# Nanobody substitutions against a Streptomyces RlpA-like barrel

A loop tryptophan, followed by a glycine, was the most distinctive residue of this site on an RlpA-like double-psi beta-barrel domain-containing protein from an unclassified Streptomyces. All structures and binding effects here were computed, and none was measured.

Target: MHHGKATFYTDAGTGACGKPLDAATQRIVAVAQKWWTTANPNRDPLCHTKVRVTYRGRSITVPVRDKCWGCAPNAIDLGAPAFAKLGNPAQGVLKGVKWKFVR

Starting nanobody: QVQLVESGGGLVQAGGSLRLSCAASGATSSIKIMTWFRQAPGKEREFVAAVAWDTGITTYLPSVKGRFTISRDNAKNTVYLQMSSLKPEDTAVYYCGGSLSEHSIDESSMDYWGQGTQVTVSS

Predicted starting complex, target first:
Amino acid sequence: MHHGKATFYTDAGTGACGKPLDAATQRIVAVAQKWWTTANPNRDPLCHTKVRVTYRGRSITVPVRDKCWGCAPNAIDLGAPAFAKLGNPAQGVLKGVKWKFVR
Amino acid sequence: QVQLVESGGGLVQAGGSLRLSCAASGATSSIKIMTWFRQAPGKEREFVAAVAWDTGITTYLPSVKGRFTISRDNAKNTVYLQMSSLKPEDTAVYYCGGSLSEHSIDESSMDYWGQGTQVTVSS
């Protein structure tokens, strides 16, 4: 179980897993570069992993589809629709989220 | 509306040191990652180093790790590349890049580029 903050992003393009993504419309997550174990992220085991995020009693589970090069280790960057399930987008940042990798 | 201006390049003997600077001006508050790339004659532009503006987290090209250090001064909106133990193979034009996204440090993902500064390492 990790404790950190959640932010959101809206980028579109080829994600770290080698597939097209659109963070503005998809419930996905980017995790910090620390967690990635392969030089070519397209084949990283994380690309078959999900993250369960809990914030103030609300929980979602979203697939890992992207890498965040600038994130602190326990920060996560959610696709905008995923963030909106947890908190108000106007906040920009949800502090005190709990999250873990799930199968 | 962001301008990036590199400085600090020059001629140096192998084993020497140089410090490159990249000053950012204009609407800089949205920049998430600052990078250095380099391009030797006849080669493609190559990633050298990146620093995340907010967290200070860094990433390096493996061949320069331990010899080059990227750093930032947020108050001056400036990024530095301290280069030491320079080799002739480090000869290139060095470019500063800025990205609005934390999700790629690829050349194609840079939103802003400087004009470049020449580094020449003689043997």
């Amino acid at each position: 179980m990790h404790h950190g903050k959640a932010t959101f992003y809206t980028d579109a393009g080829t994600g770290a897993c080698g597939k097209p993504l659109d963070a503005a419309t998809q419930r996905i997550v980017a995790v910090a570069q620390k967690w990635w174990t392969t030089a070519n992220p397209n084949r990283d085991p994380l690309c078959h992993t999900k993250v369960r995020v809990t914030y103030r009693g609300r929980s979602i589970t979203v697939p890992v589809r992207d890498k965040c090069w600038g994130c602190a280790p326990n920060a996560i960057d959610l696709g905008a629709p995923a963030f909106a399930k947890l908190g108000n987008p106007a906040q920009g940042v949800l502090k005190g989220v709990k999250w873990k990798f799930v199968r | 509306q962001v301008q990036l201006v590199e400085s600090g390049g020059g001629l140096v003997q192998a084993g020497g040191s140089l410090r490159l600077s990249c000053a950012a001006s204009g609407a800089t508050s949205s920049i998430k990652i600052m990078t250095w790339f380099r391009q030797a004659p006849g080669k493609e532009r190559e990633f050298v180093a990146a620093v995340a503006w907010d967290t200070g987290i860094t990433t390096y090209l493996p061949s320069v790790k331990g010899r080059f250090t990227i750093s930032r001064d947020n108050a001056k909106n400036t990024v530095y590349l301290q280069m030491s133990s320079l080799k002739p193979e480090d000869t290139a034009v060095y470019y500063c890049g800025g990205s609005l996204s934390e999700h790629s440090i690829d050349e194609s993902s840079m939103d802003y580029w400087g004009q470049g500064t020449q580094v020449t390492v003689s043997s």

Numbering is sequential along each chain, with no antibody scheme. Initially, the binder's Thr59 (CDR2) and Ile105 (CDR3) packed on that tryptophan, target Trp69, while His103 (CDR3) reached target Tyr9, Cys68 and Asp77. Each variant was compared with the template, the best design up to that point.

## Ile33Thr + Ile57Ser + Glu102Tyr

For the complex, this variant was predicted to be strongly affinity-reducing. Ile33 (CDR1) and Ile57 (CDR2) had grazed target Trp69, and Glu102 (CDR3) had hydrogen-bonded to it through the backbone. No reliable pose remained, so the cause was unclear.

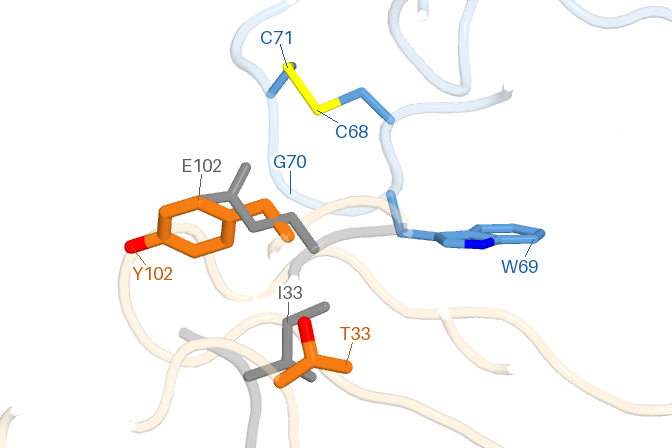
Glu102Tyr and Ile33Thr near target Cys68 to Cys71, with old side chains gray, new ones orange and target residues blue. The close-ups each come from a single predicted structure, whose polar contacts are dashed; the discussion ignores those that don't recur across predictions.

## Thr55Ser + Glu102Arg

Once these substitutions were introduced, the modelled interaction strengthened. Ser55 (CDR2) kept the hydrogen bond to target Gly70's backbone and added packing on Ala72. Where Glu102 had lain on Cys68 and Gly70, Arg102 reached Thr7 and Phe8's backbone and salt-bridged to Asp77. The charge match plausibly helped, though neither change was isolated. This became the template.

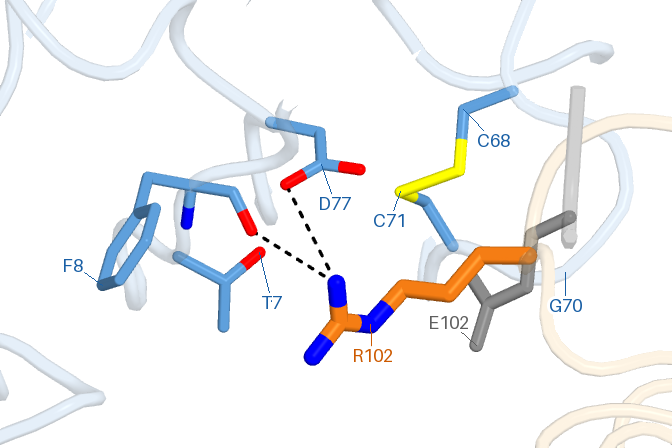
Glu102Arg near target Thr7, Phe8 and Asp77.

## His103Arg

My prediction was that His103Arg weakened binding. The template's histidine packed on target Tyr9 and Cys68 and hydrogen-bonded to Asp66 and Asp77. Arginine formed salt bridges with Asp11 and Asp66 but lost Cys68 and Asp77, suggesting that the ring's fit mattered more than charge.

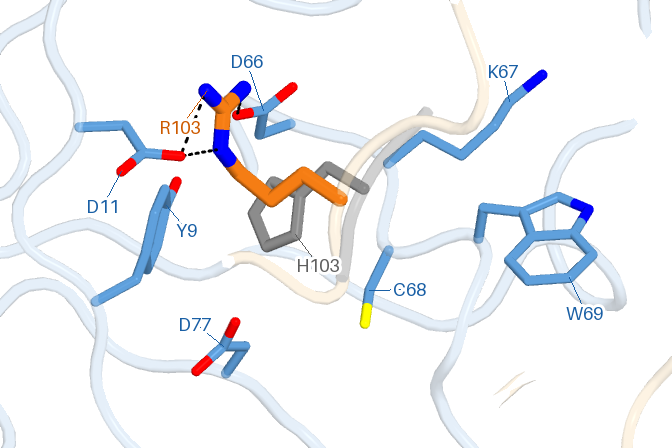
His103Arg among target Tyr9, Asp11, Asp66 and Asp77.

## Ala52Lys + Ser104Leu

The predicted effect on affinity was very detrimental. Ala52 (CDR2) had packed on target Trp69 and Gly70, while Ser104 (CDR3) only brushed Trp69. The variant had no dependable pose. Lysine may have crowded the target loop, but leucine could also have contributed.

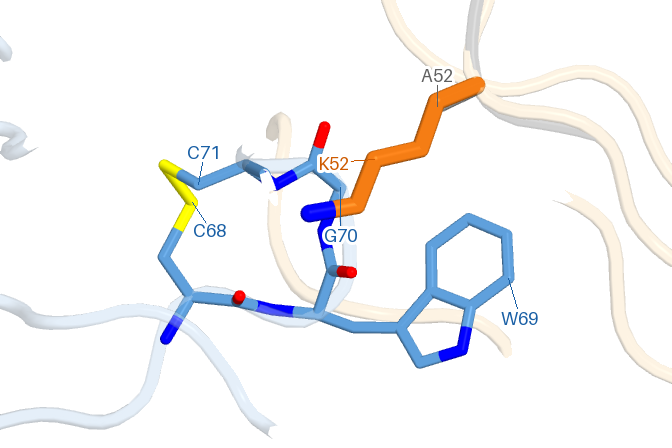
Ala52Lys, laid onto the earlier design's pose, near target Trp69 and Gly70.

## Ile33Val

In complex with the target, Ile33Val was computed to be roughly affinity-neutral. Valine packed on target Trp69 as isoleucine had, so the extra carbon seemed dispensable. The template kept Ile33.

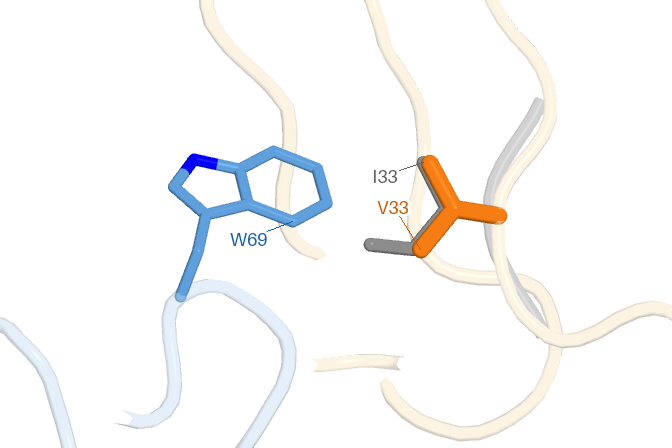
Ile33Val beside target Trp69.

## Trp53Ile

With Trp53Ile introduced, the predicted interaction strengthened. Neither side chain at this CDR2 position touched the target consistently, so contacts did not explain the gain. Ile53 was carried forward.

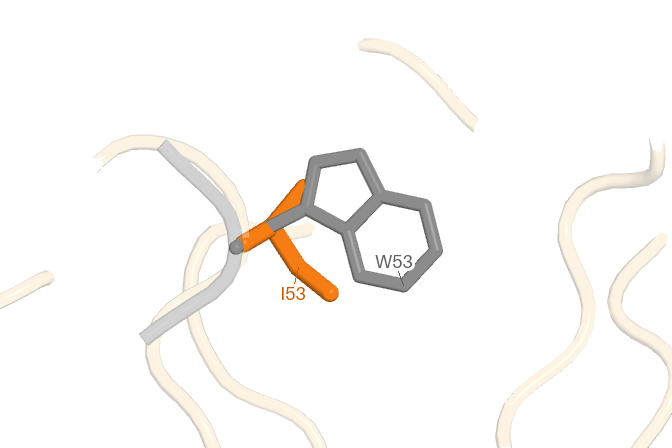
Trp53Ile, with no target residue close enough to draw.

## Ser55Val + Ile57Gln + Arg102Met

My expectation was that this combination greatly weakened binding. It removed the hydroxyl beside target Gly70, made a Trp69 packing partner polar and took away the charge facing Asp77. With no credible pose left, these effects could not be separated.

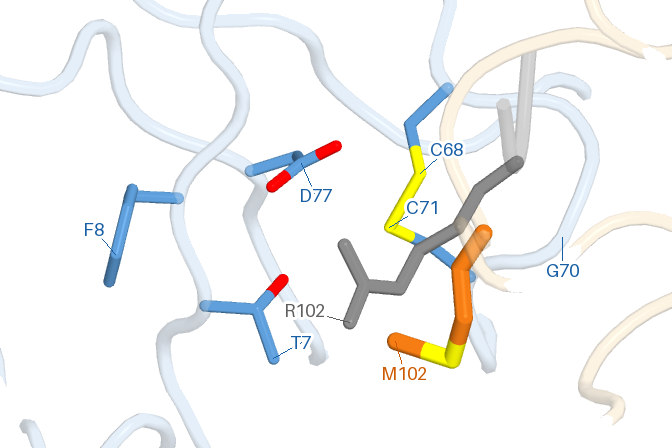
Arg102Met near target Thr7, Phe8 and Asp77.

## Ile33Leu + Ile105Leu

The computed effect on affinity was severely detrimental. Leu105 still packed on target Trp69, but Leu33 left it and only skimmed Gly70. The binder's Ala52 and Ile57 also lost their packing on the indole, and Thr59 its hydrogen bond. Leucine is as hydrophobic as isoleucine but branches farther out, so shape was the likely problem.

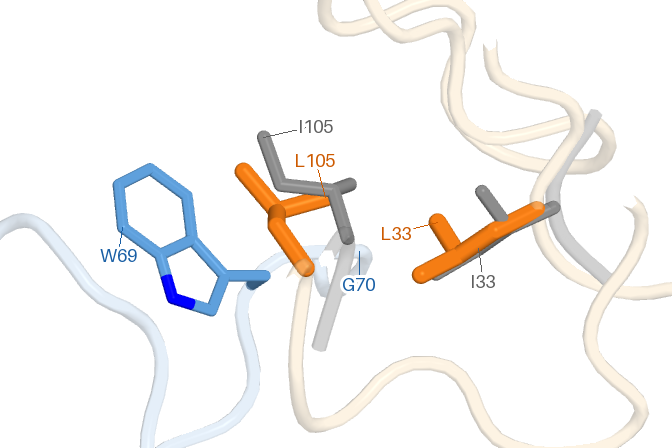
Ile105Leu and Ile33Leu around target Trp69 and Gly70.

## Asp54Glu + Ser55Thr + Ser104Thr

For the bound nanobody, this variant was predicted to be affinity-enhancing. The restored Thr55 kept the bond to target Gly70 but gave up Ala72. Position 54 (CDR2) had no steady contact before or after, and position 104 lost its faint touch on Trp69. The contacts offered no clear explanation. All three entered the template.

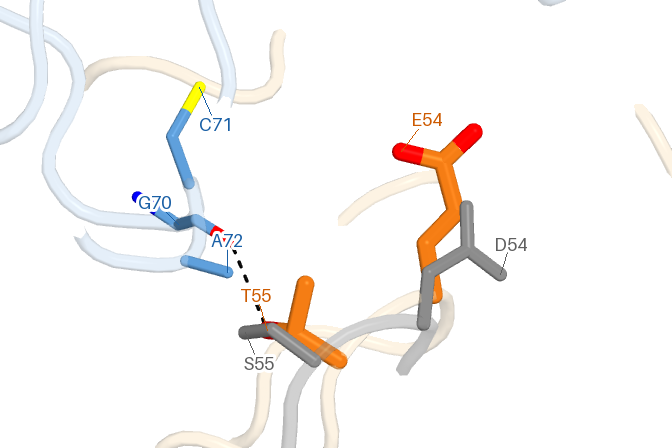
Ser55Thr and Asp54Glu near target Gly70, Cys71 and Ala72.

## Arg102Tyr + His103Phe

Once these aromatics were introduced, the modelled interaction weakened sharply, and no trustworthy pose emerged. Tyrosine could not replace Arg102's salt bridge to target Asp77, and phenylalanine lacked the ring nitrogens that let His103 bond to Asp66 and Asp77. Either loss may have mattered.

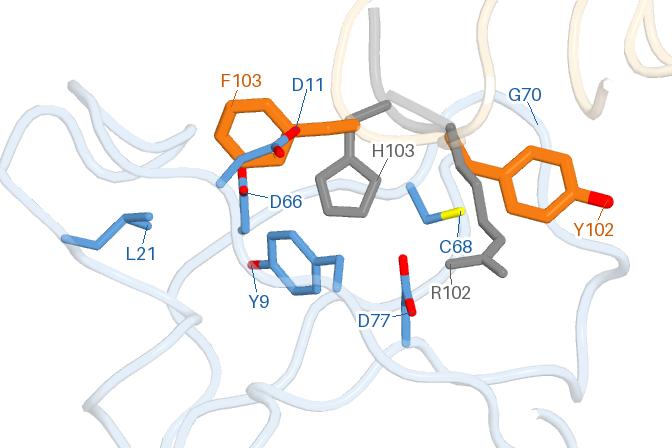
His103Phe and Arg102Tyr near target Tyr9, Asp66 and Asp77.

## Ile57Leu + Ile105Val

My prediction was that this pair weakened binding substantially. Both positions still packed on target Trp69, yet binder Thr55 lost its bond to Gly70, and Arg102 moved from Thr7 and Phe8 toward Gly70 and Cys71. Reshaping the contacts around the indole may have shifted the binder.

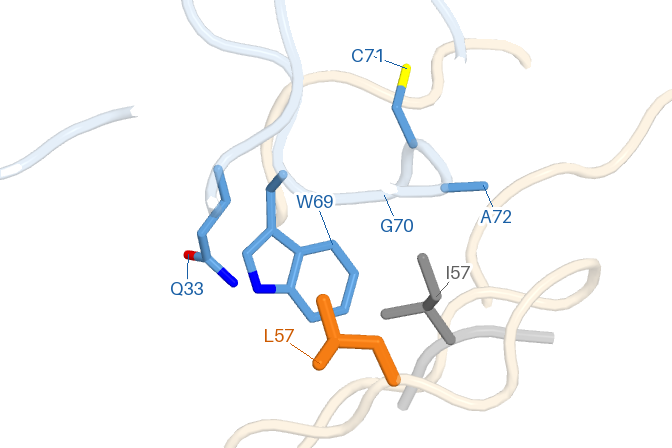
Ile57Leu near target Trp69 and Gly70.

## Ser99Thr + Arg102Leu + Met110Arg

The expected effect on affinity was heavily detrimental. Leu102 traded arginine's contacts with target Thr7, Phe8 and Asp77 for packing on Cys68, Gly70 and Cys71, with backbone bonds to Trp69 and Gly70. Binder Glu54 gained a salt bridge to target Lys5. Positions 99 and 110 (CDR3) made no steady contact either way, though indirect effects on the loop were possible.

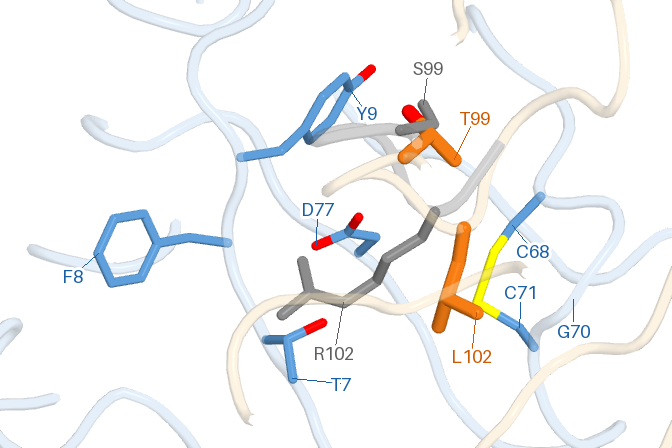
Arg102Leu and Ser99Thr near target Cys68, Gly70 and Asp77.

## Arg102Pro + Asp111Arg

In the complex, this variant was computed to be affinity-enhancing. Pro102 gave up the salt bridge to target Asp77, packed on Cys68 and Gly70, and made backbone bonds with Trp69 and Gly70. Binder Glu54 paired with target Lys5, while binder Ser101 lost its bond to Asp11.

Leu102 had made similar contacts in a much poorer variant, so proline's rigidity may have helped. Position 111 (CDR3) had no steady contact before or after, but could have contributed indirectly. Both substitutions were kept.

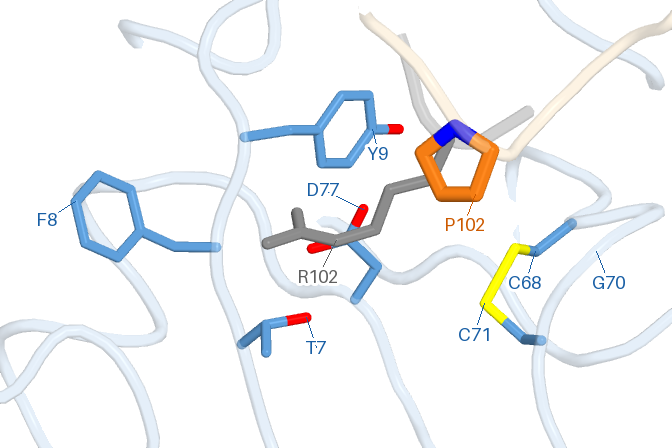
Arg102Pro near target Cys68, Gly70 and Asp77.

## Ala52Trp

Once Ala52Trp was introduced, the predicted interaction weakened drastically, leaving no reliable pose. Alanine's methyl had rested against target Trp69 and Gly70, where there was probably no room for an indole. That also fitted the earlier lysine variant.

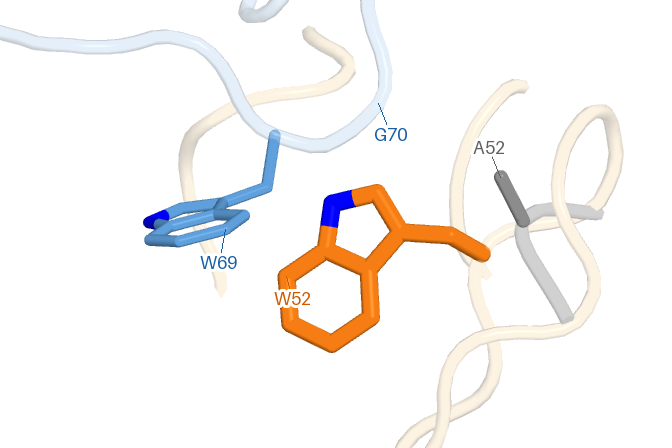
Ala52Trp beside target Trp69 and Gly70.

## Val51Ile + Pro102Tyr

My expectation was that these substitutions weakened binding greatly. Position 51 (CDR2) only grazed target Trp69 in either form. Tyr102 kept the backbone bonds and Gly70 packing but lost Cys68, and binder Thr55 lost Cys71. Every Tyr102 variant had fared badly, hinting at a poor fit, though each carried other changes.

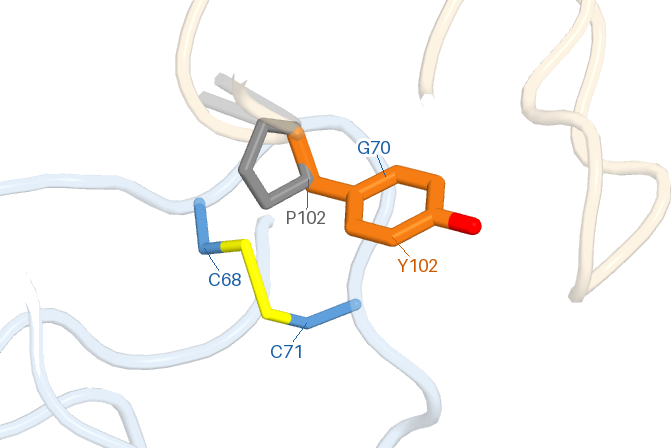
Pro102Tyr near target Cys68, Gly70 and Cys71.

## His103Gln

The modelled effect on affinity was strongly detrimental. Glutamine preserved the packing on target Tyr9 and Cys68 and the bonds to Trp69 and Asp77, but lost the bond to Asp66. Binder Thr55 again lost Cys71. Histidine's ability to engage both aspartates appeared important.

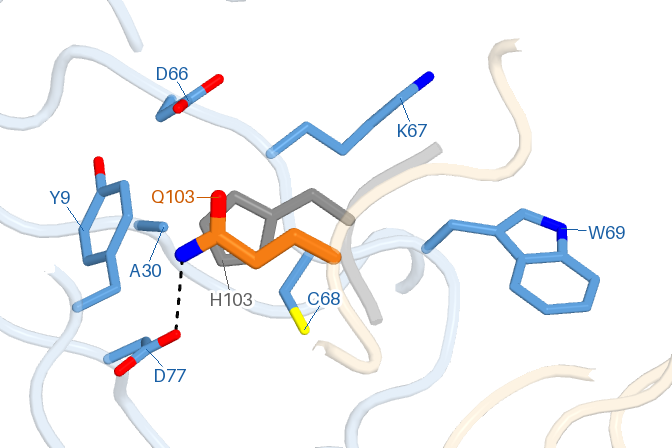
His103Gln among target Tyr9, Asp66, Cys68 and Asp77.

## The best design and what the target favored

The best design carried Trp53Ile + Asp54Glu + Glu102Pro + Ser104Thr + Asp111Arg. It was predicted to bind far better than the start, with a confidently modelled interface.

Final nanobody: QVQLVESGGGLVQAGGSLRLSCAASGATSSIKIMTWFRQAPGKEREFVAAVAIETGITTYLPSVKGRFTISRDNAKNTVYLQMSSLKPEDTAVYYCGGSLSPHTIDESSMRYWGQGTQVTVSS

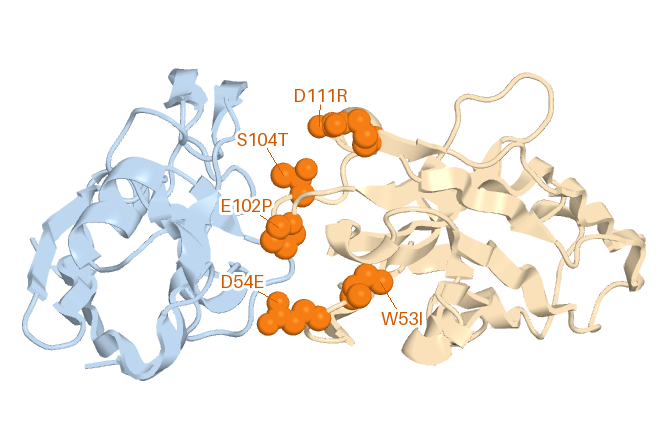
The final complex, with the target pale blue, the binder pale orange and side chains that differ from the start as orange spheres.

The predictions favored a closely fitted surround for target Trp69, built from binder Ile33, Ala50, Ala52, Ile57, Thr59 and Ile105. Position 52 was best kept small, and position 33 tolerated valine. Threonine or serine at 55 could bond to target Gly70's backbone, while Glu54 offered a partner for target Lys5.

In CDR3, the predictions favored His103 against target Tyr9 and Cys68, bonded to both Asp66 and Asp77. Position 102 did best as proline, with backbone bonds to the target loop, although arginine also appeared in an improved variant and neither was tested alone.

The predictions argued against bulk at 52, replacing His103, tyrosine at 102, and paired swaps of the isoleucines around Trp69, however conservative they looked.